The target is a GreA/GreB family elongation factor from Niveispirillum: MNRKVQIGDPPIRILRNDLEKIENLLDSLHRSYARISLFLQNEVMRADIVDGTVKGQFVQLGSHVSFTDEAGRVHAGTLFMPEESQPNPPDGISILTPVGCALLGLSPGQTISYDTIDSRTKQITVQAVQNPGD

The starting design is a 92-residue minibinder: SDIEKLIELIIEFLEAVKKGDKKNAKKALYRIINFLNKVVKKVKNEDAKDVIFETIIALQDYKVFDDFDDRIVKQIIKYLIKALIALKDEDQ

Predicted starting complex, target first:
């Protein structure tokens, strides 16, 4: 069953280079990631694909992102794509999680609703994005 | 053994949660996730692999929010018990 794009989902942007990395990842995922793969595919399909020359703050692979939940609690971490030869960042947010998929492409001020791993709906709002190389 | 190592890490997580030590609870989950990523490469049974990968996904997702209330802790424990059982069955 696919994660469906919801009415009112904010527009997102994905760097072309990140898209290529994500597509390669999706080709190699174990079957246990099927739900996550569908969520990520849906986000990729609805995104504006942009080149690295486009200005703007939006969550990319390697971005440090801060965001709030419905209770106003602040959370932060670095969005990462798991790689076989590299250790995961200690405060990393894996792209292979519902929250990681939801964060991808969001800009400060944008809110998205998504279903957690245990099928509860959460809503998050991005507060700040620090992109790689900034 | 892999089972003994996972139990040690689970105890570390539970002790941090009992103390309200969110930083060390997240650190324990990070160590559990890294351990499971290494162990899953050795697992041959596909059902056991499913359990281990599902555990990794769940822990990665729960770790982000770090509120570790009783409901979340119970869910984390449920996943970790399933992972222990999967590893025990693989050793058989």
């Amino acid at each position: 069953m696919n994660r469906k794009v919801q009415i009112g989902d904010p527009p997102i942007r994905i760097l072309r280079n990140d898209l290529e990395k994500i597509e390669n990842l999706l080709d190699s995922l174990h079957r246990s990631y099927a739900r996550i793969s569908l969520f990520l595919q849906n986000e990729v399909m609805r995104a504006d694909i942009v080149d690295g020359t486009v200005k703007g703050q939006f969550v990319q692979l390697g971005s440090h992102v801060s965001f709030t939940d419905e209770a106003g609690r602040v959370h932060a971490g670095t969005l990462f794509m798991p790689e076989e030869s590299q250790p995961n960042p200690p405060d990393g947010i894996s792209i292979l999680t519902p929250v990681g998929c939801a964060l991808l492409g969001l800009s400060p001020g944008q809110t998205i609703s998504y279903d957690t791993i245990d099928s509860r709906t959460k809503q998050i709002t991005v507060q700040a994005v620090q992109n790689p190389g900034d | 053994s892999d089972i003994e190592k996972l139990i040690e890490l689970i105890i570390e997580f539970l002790e941090a949660v009992k103390k309200g030590d969110k930083k060390n609870a997240k650190k324990a989950l990070y160590r559990i996730i890294n351990f499971l990523n290494k162990v899953v490469k050795k697992v041959k049974n596909e059902d056991a692999k499913d359990v281990i990968f599902e555990t990794i996904i769940a822990l990665q997702d729960y770790k982000v929010f770090d509120d570790f209330d009783d409901r979340i802790v119970k869910q984390i424990i449920k996943y970790l018990i399933k992972a222990l059982i999967a590893l025990k069955d693989e050793d058989q």

The site combines hydrophobic target residues, including Ile36, Phe67, Ile93, Val99 and Ile117, with more polar loops around Arg31, Asn88 and Asp118. The binder covers it mainly with helix 3, assisted by helices 2 and 4. All structures and binding effects described here are computed, not measured. Each mutant is made from the best binder so far, called the template.

## Val64Glu

Val64, in binder helix 3, rests against the target's Phe67, Ile93 and Val99. With glutamate here, predicted binding is sharply reduced. Glu64 still reaches Ile93 and Val99 but loses Phe67, and binder Asp61 loses its hydrogen bond to the Val99 backbone. Burying a carboxylate among hydrophobic groups is the likely cost.

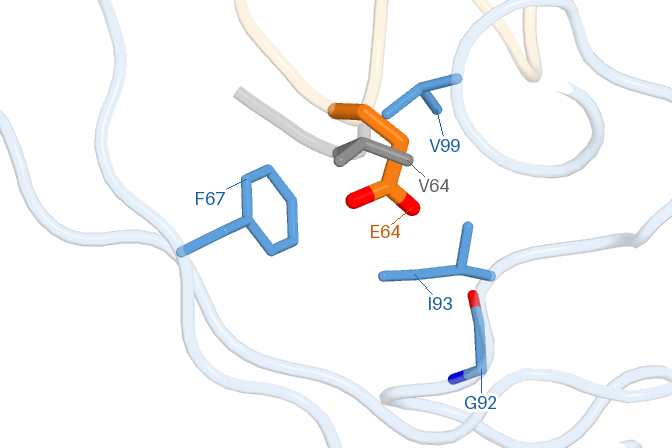
Val64Glu beside target Phe67, Ile93 and Val99, with the old side chain gray, the new one orange and target residues blue. These views use one predicted model apiece and draw its polar contacts as dashes; the description keeps to bonds found in a majority of the models.

## Tyr30Pro + Tyr79Phe

Tyr30, in helix 2, lies along target Asn88, Pro89 and Pro90 and hydrogen-bonds to the Asn88 backbone; Tyr79, in helix 4, grazes target Ile117. The mutant underperforms in silico. Pro30 only brushes Pro90, and Phe79 has no stable partner. Lost loop contacts and proline's strain on a helix are plausible causes, although neither mutation is tested alone.

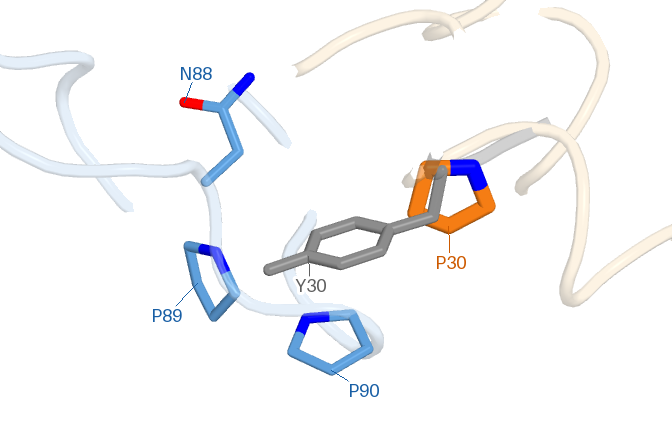
Tyr30Pro with target Asn88, Pro89 and Pro90.

## Tyr62Arg + Tyr79Trp

Tyr62, in helix 3, leans on target Ile117 and hydrogen-bonds to target Asp118, while Tyr79 skims Ile117. The pair is predicted to weaken binding. Arg62 forms a salt bridge with Asp118 but leaves Ile117, and Trp79 remains marginal. A charge pair may be a poor substitute for aromatic packing here, though Trp79 could also contribute.

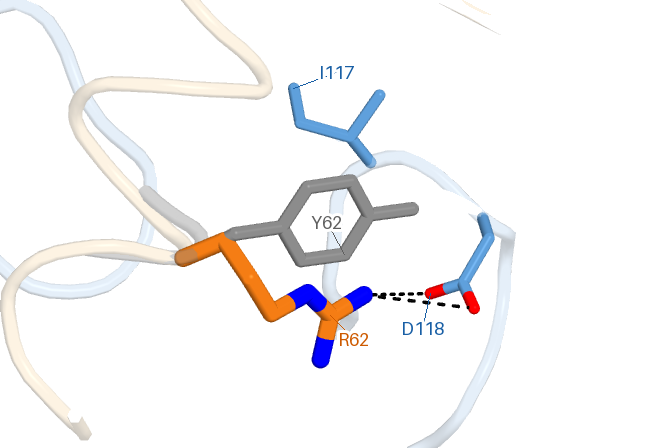
Tyr62Arg with target Ile117 and Asp118.

## Phe53Asn + Lys63Tyr

In helix 3, Phe53 contacts target His30 and Tyr33, and Lys63 hydrogen-bonds to the backbone of target Gly92. Predicted binding is improved, and this mutant becomes the template. Asn53 keeps the Tyr33 contact and hydrogen-bonds to target Ser32, taking over from binder Asp50. Tyr63 bonds to the target backbone at Pro90, and binder Asn34 now engages target Pro87 and Asn88. A better polar match to these loops may explain the gain, which cannot be assigned to either mutation alone.

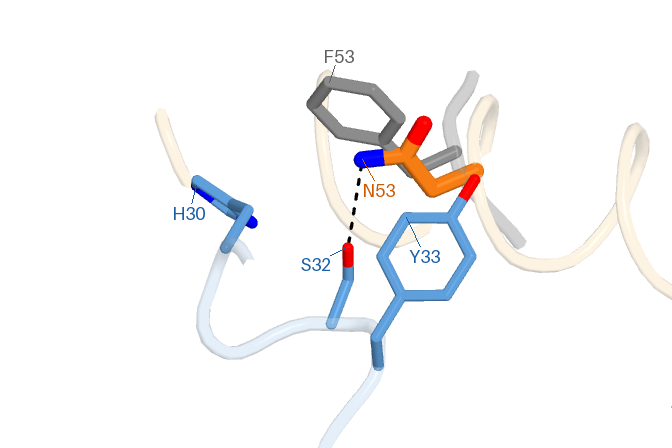
Phe53Asn with target His30, Ser32 and Tyr33.

## Asp67Asn + Ile72Glu

Asp67, in a binder loop, forms a salt bridge with target Arg73; Ile72, in helix 4, has no persistent target contact. Predicted affinity is about the same, so the template stays. Asn67 scarcely reaches Arg73, while Glu72 pairs with target Arg120. The changes may cancel, or both bridges may be worth little.

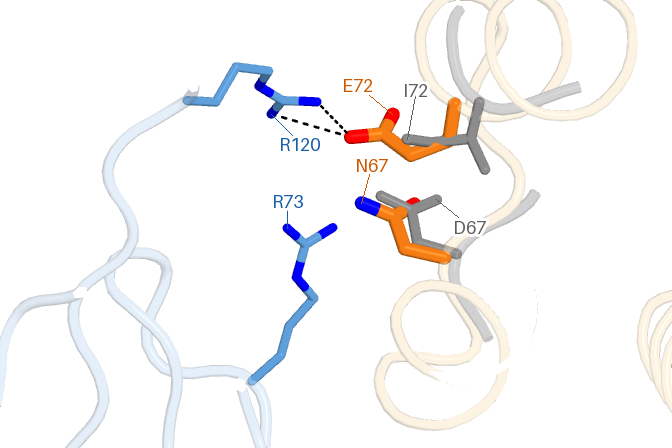
Asp67Asn + Ile72Glu with target Arg73 and Arg120.

## Gln75Arg

Gln75, in helix 4, makes glancing contact with target Asp118. The modelled interaction is essentially unchanged. Arg75 bridges to Asp118 and lies against the like-charged target Arg120, but binder Arg71 loses those same contacts. One arginine apparently just replaces another.

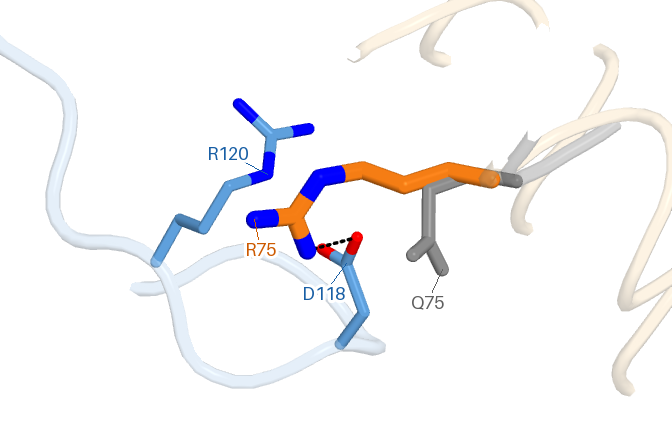
Gln75Arg with target Asp118 and Arg120.

## Asn37Lys

Asn37, in helix 2, lightly touches target Asn88. The mutant performs much like the template in silico. Lys37 hydrogen-bonds to Asn88 and the backbone of target Gln86, but restraining a flexible, well-hydrated side chain may cost as much as these bonds return.

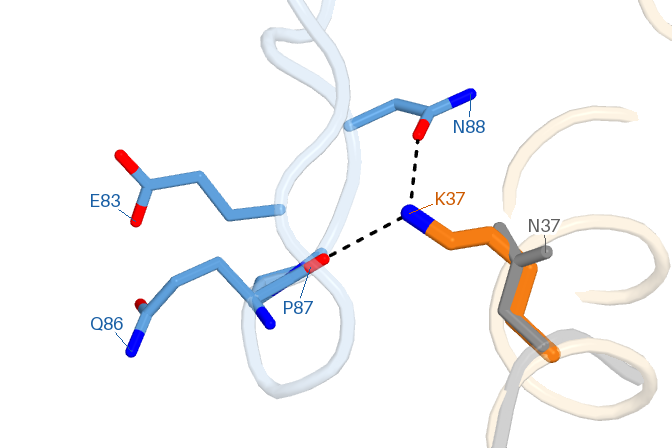
Asn37Lys with target Glu83, Gln86, Pro87 and Asn88.

## Asp50Leu + Phe65Val

In helix 3, Asp50 forms a salt bridge with target Arg31, and Phe65 nests among target Phe67, His75, Val99, Lys122 and Ile124. Predicted affinity is lower. Leu50 still contacts the Arg31 loop but cannot pair with its charge, and the smaller Val65 loses His75 and Ile124. Either the missing bridge or the underfilled pocket could be responsible.

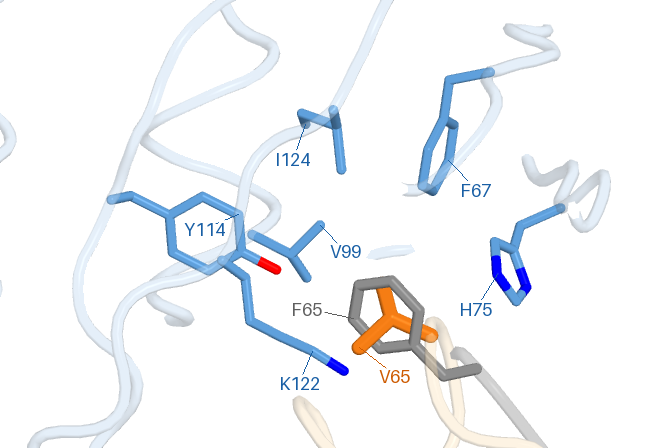
Phe65Val with target Phe67, His75, Val99, Lys122 and Ile124.

## Asp67Asn

Asp67, the partner of target Arg73, now changes alone. Predicted binding is effectively unchanged. Asn67 loses the salt bridge and retains only a faint contact, suggesting that this pair contributes little, perhaps because water screens it.

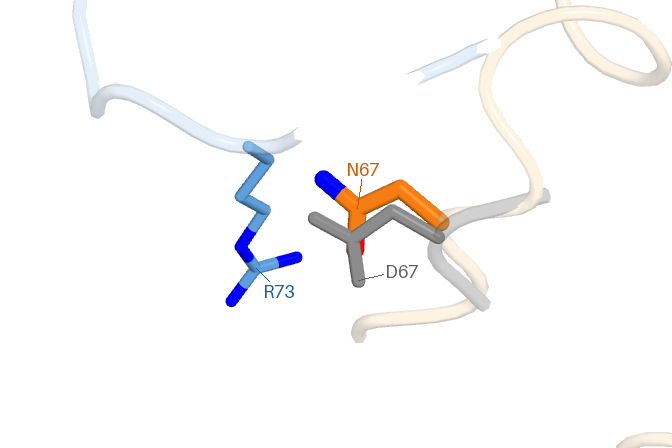
Asp67Asn with target Arg73.

## Tyr30Trp

Tyr30 covers the target loop from Asn88 to Pro90 and bonds to its backbone. Tryptophan leaves predicted affinity about level. Trp30 preserves the Asn88 hydrogen bond and the Pro90 contact, though not the other packing. An aromatic hydrogen-bond donor therefore seems sufficient.

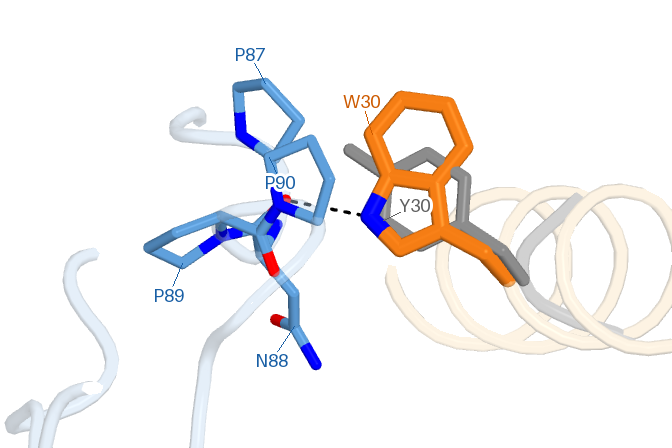
Tyr30Trp with target Pro87, Asn88, Pro89 and Pro90.

## Asp67Thr + Arg71Glu

Asp67 pairs with target Arg73, while Arg71, in helix 4, pairs with target Asp118 and abuts target Arg120. The modelled interaction is neither clearly stronger nor weaker. Thr67 still touches Arg73, and Glu71 disengages. Both bridges appear dispensable; at position 71, repulsion from Arg120 may offset the original attraction.

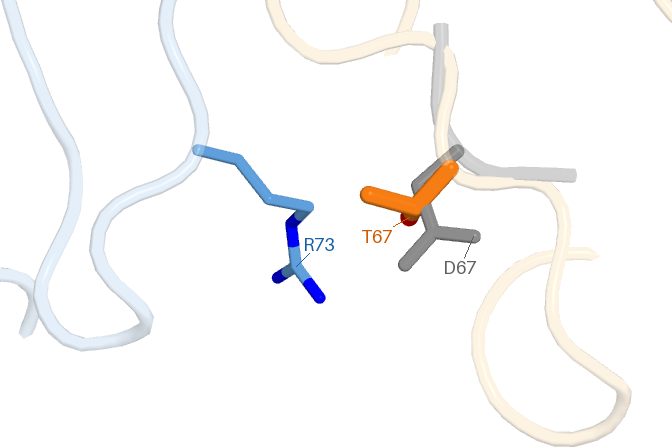
Asp67Thr with target Arg73.

## Ile57Trp

Ile57, midway along helix 3, fits against target Tyr33, Ile36 and Ile117. The modelled interaction gets much weaker. Trp57 loses Tyr33 but reaches target Met1, Thr97 and Pro98 and bonds to the Leu96 backbone, while binder Gln60 loses its hydrogen bond to target Asn88. Despite the added contacts, the bulky ring probably disturbs the seating of the helix.

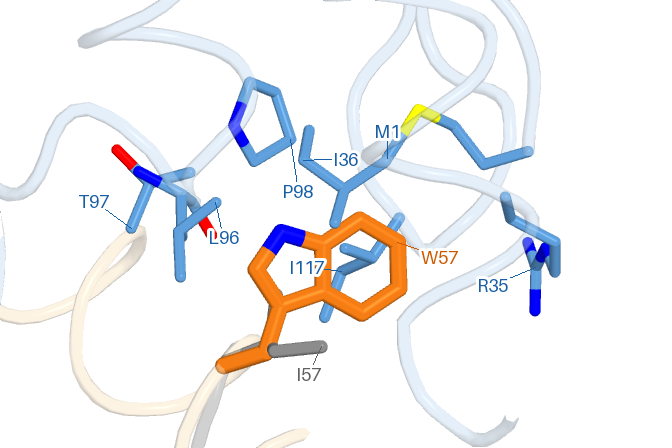
Ile57Trp with target Met1, Ile36, Leu96, Thr97, Pro98 and Ile117.

## Asp61Glu

Asp61, in helix 3, sits against target Pro98 and hydrogen-bonds to the backbone of target Val99. The mutant outperforms the template in silico and replaces it. Glu61 keeps both interactions, adds packing against Val99 and hydrogen-bonds to target Tyr114. The extra methylene likely lets the same charge reach another donor without surrendering its backbone anchor.

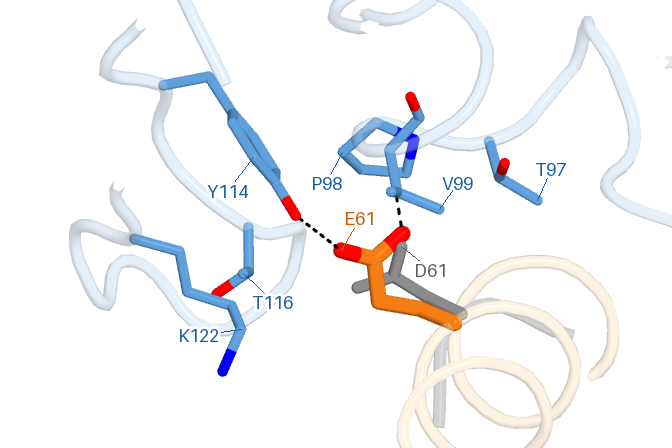
Asp61Glu with target Pro98, Val99 and Tyr114.

## Asn34Leu + Ala58Leu

Asn34, in helix 2, touches target Pro87 and bonds to the adjacent Asn88 backbone; Ala58, in helix 3, just reaches target Ile117. Predicted binding hardly moves. Leu34 keeps Pro87 but loses the bond, while Leu58 meets target Ile117 and Asp118. Added packing may balance the polar loss.

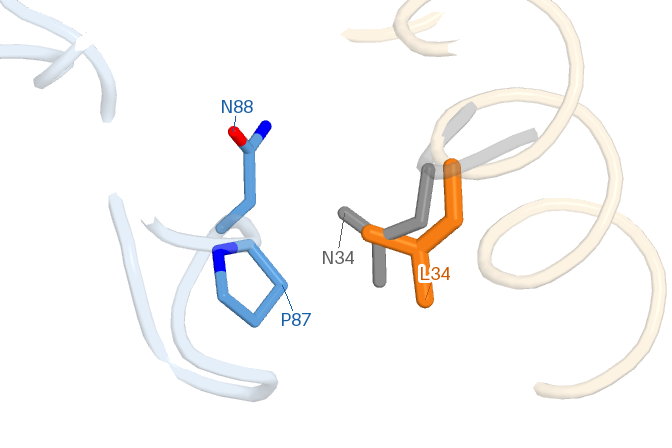
Asn34Leu with target Pro87 and Asn88.

## Gln60Glu

Gln60, in helix 3, hydrogen-bonds to target Asn88 and touches target Thr97. No clear change in affinity is predicted. Glu60 loses Thr97 but keeps the bond, which an amide or a carboxylate can apparently supply about equally well.

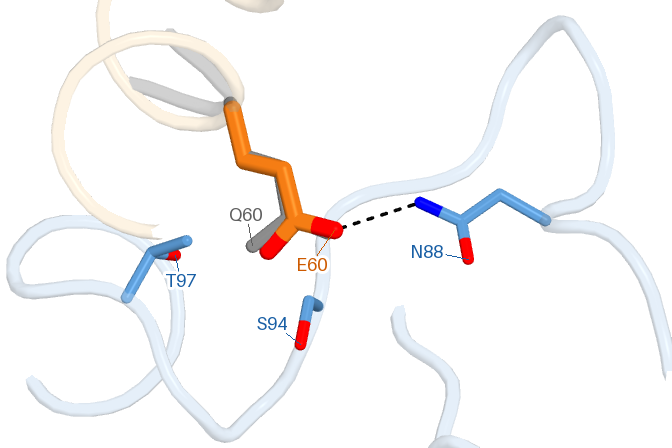
Gln60Glu with target Asn88, Ser94 and Thr97.

## Asn53Ser + Arg71Glu

Asn53 bonds to target Ser32 and contacts target Tyr33, while Arg71 lies beside target Arg120. In silico, the mutant roughly matches the template, which is retained. Ser53 keeps the hydrogen bond without the packing, and Glu71 again disengages. The bond may be what matters at position 53, although relief of charge repulsion could mask a loss.

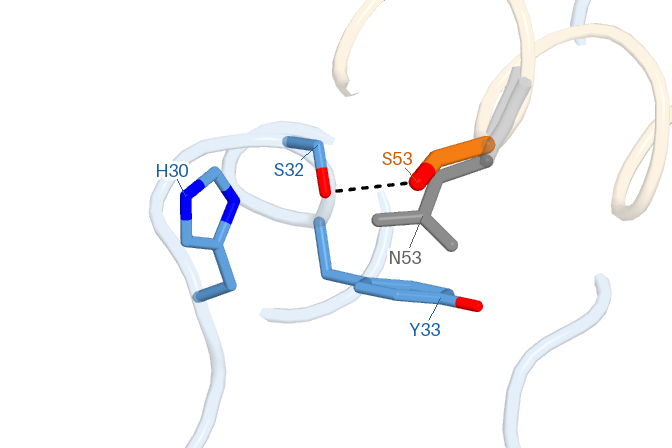
Asn53Ser with target His30, Ser32 and Tyr33.

## The resulting design

The best design overall carries Phe53Asn + Lys63Tyr + Asp61Glu: SDIEKLIELIIEFLEAVKKGDKKNAKKALYRIINFLNKVVKKVKNEDAKDVINETIIALQEYYVFDDFDDRIVKQIIKYLIKALIALKDEDQ

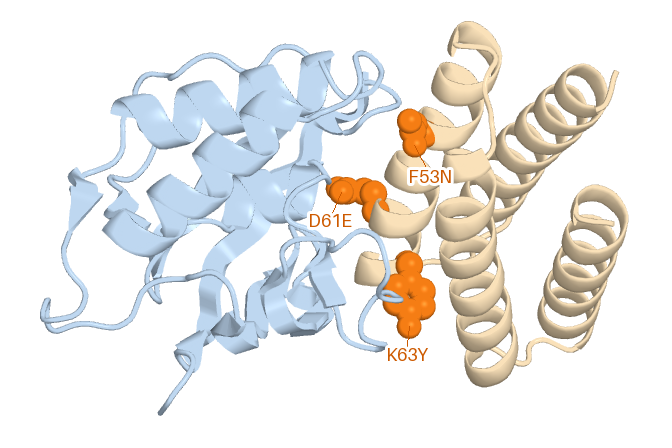
The final complex, with the target pale blue, the binder pale orange and the mutated side chains as orange spheres.

The predictions favor an interface carried by binder helix 3, with hydrophobic side chains sized to their sites: isoleucine at 57, valine at 64 and probably phenylalanine at 65. Glutamate at 61, linking the target's Val99 backbone and Tyr114, is the only gain traced to a single mutation. A small polar residue at 53 and tyrosine at 63 are favored in combination. On helix 2, position 30 accepts tyrosine or tryptophan. Binder Asp50 and Tyr62 seem worth keeping, though the evidence comes from double mutants.

The clearest changes to avoid are a negative charge at 64 and a bulky ring at 57, with proline at 30 also suspect. Adding or removing peripheral salt bridges at binder positions 67, 71, 72 and 75, or adding hydrogen bonds at 37, makes little predicted difference.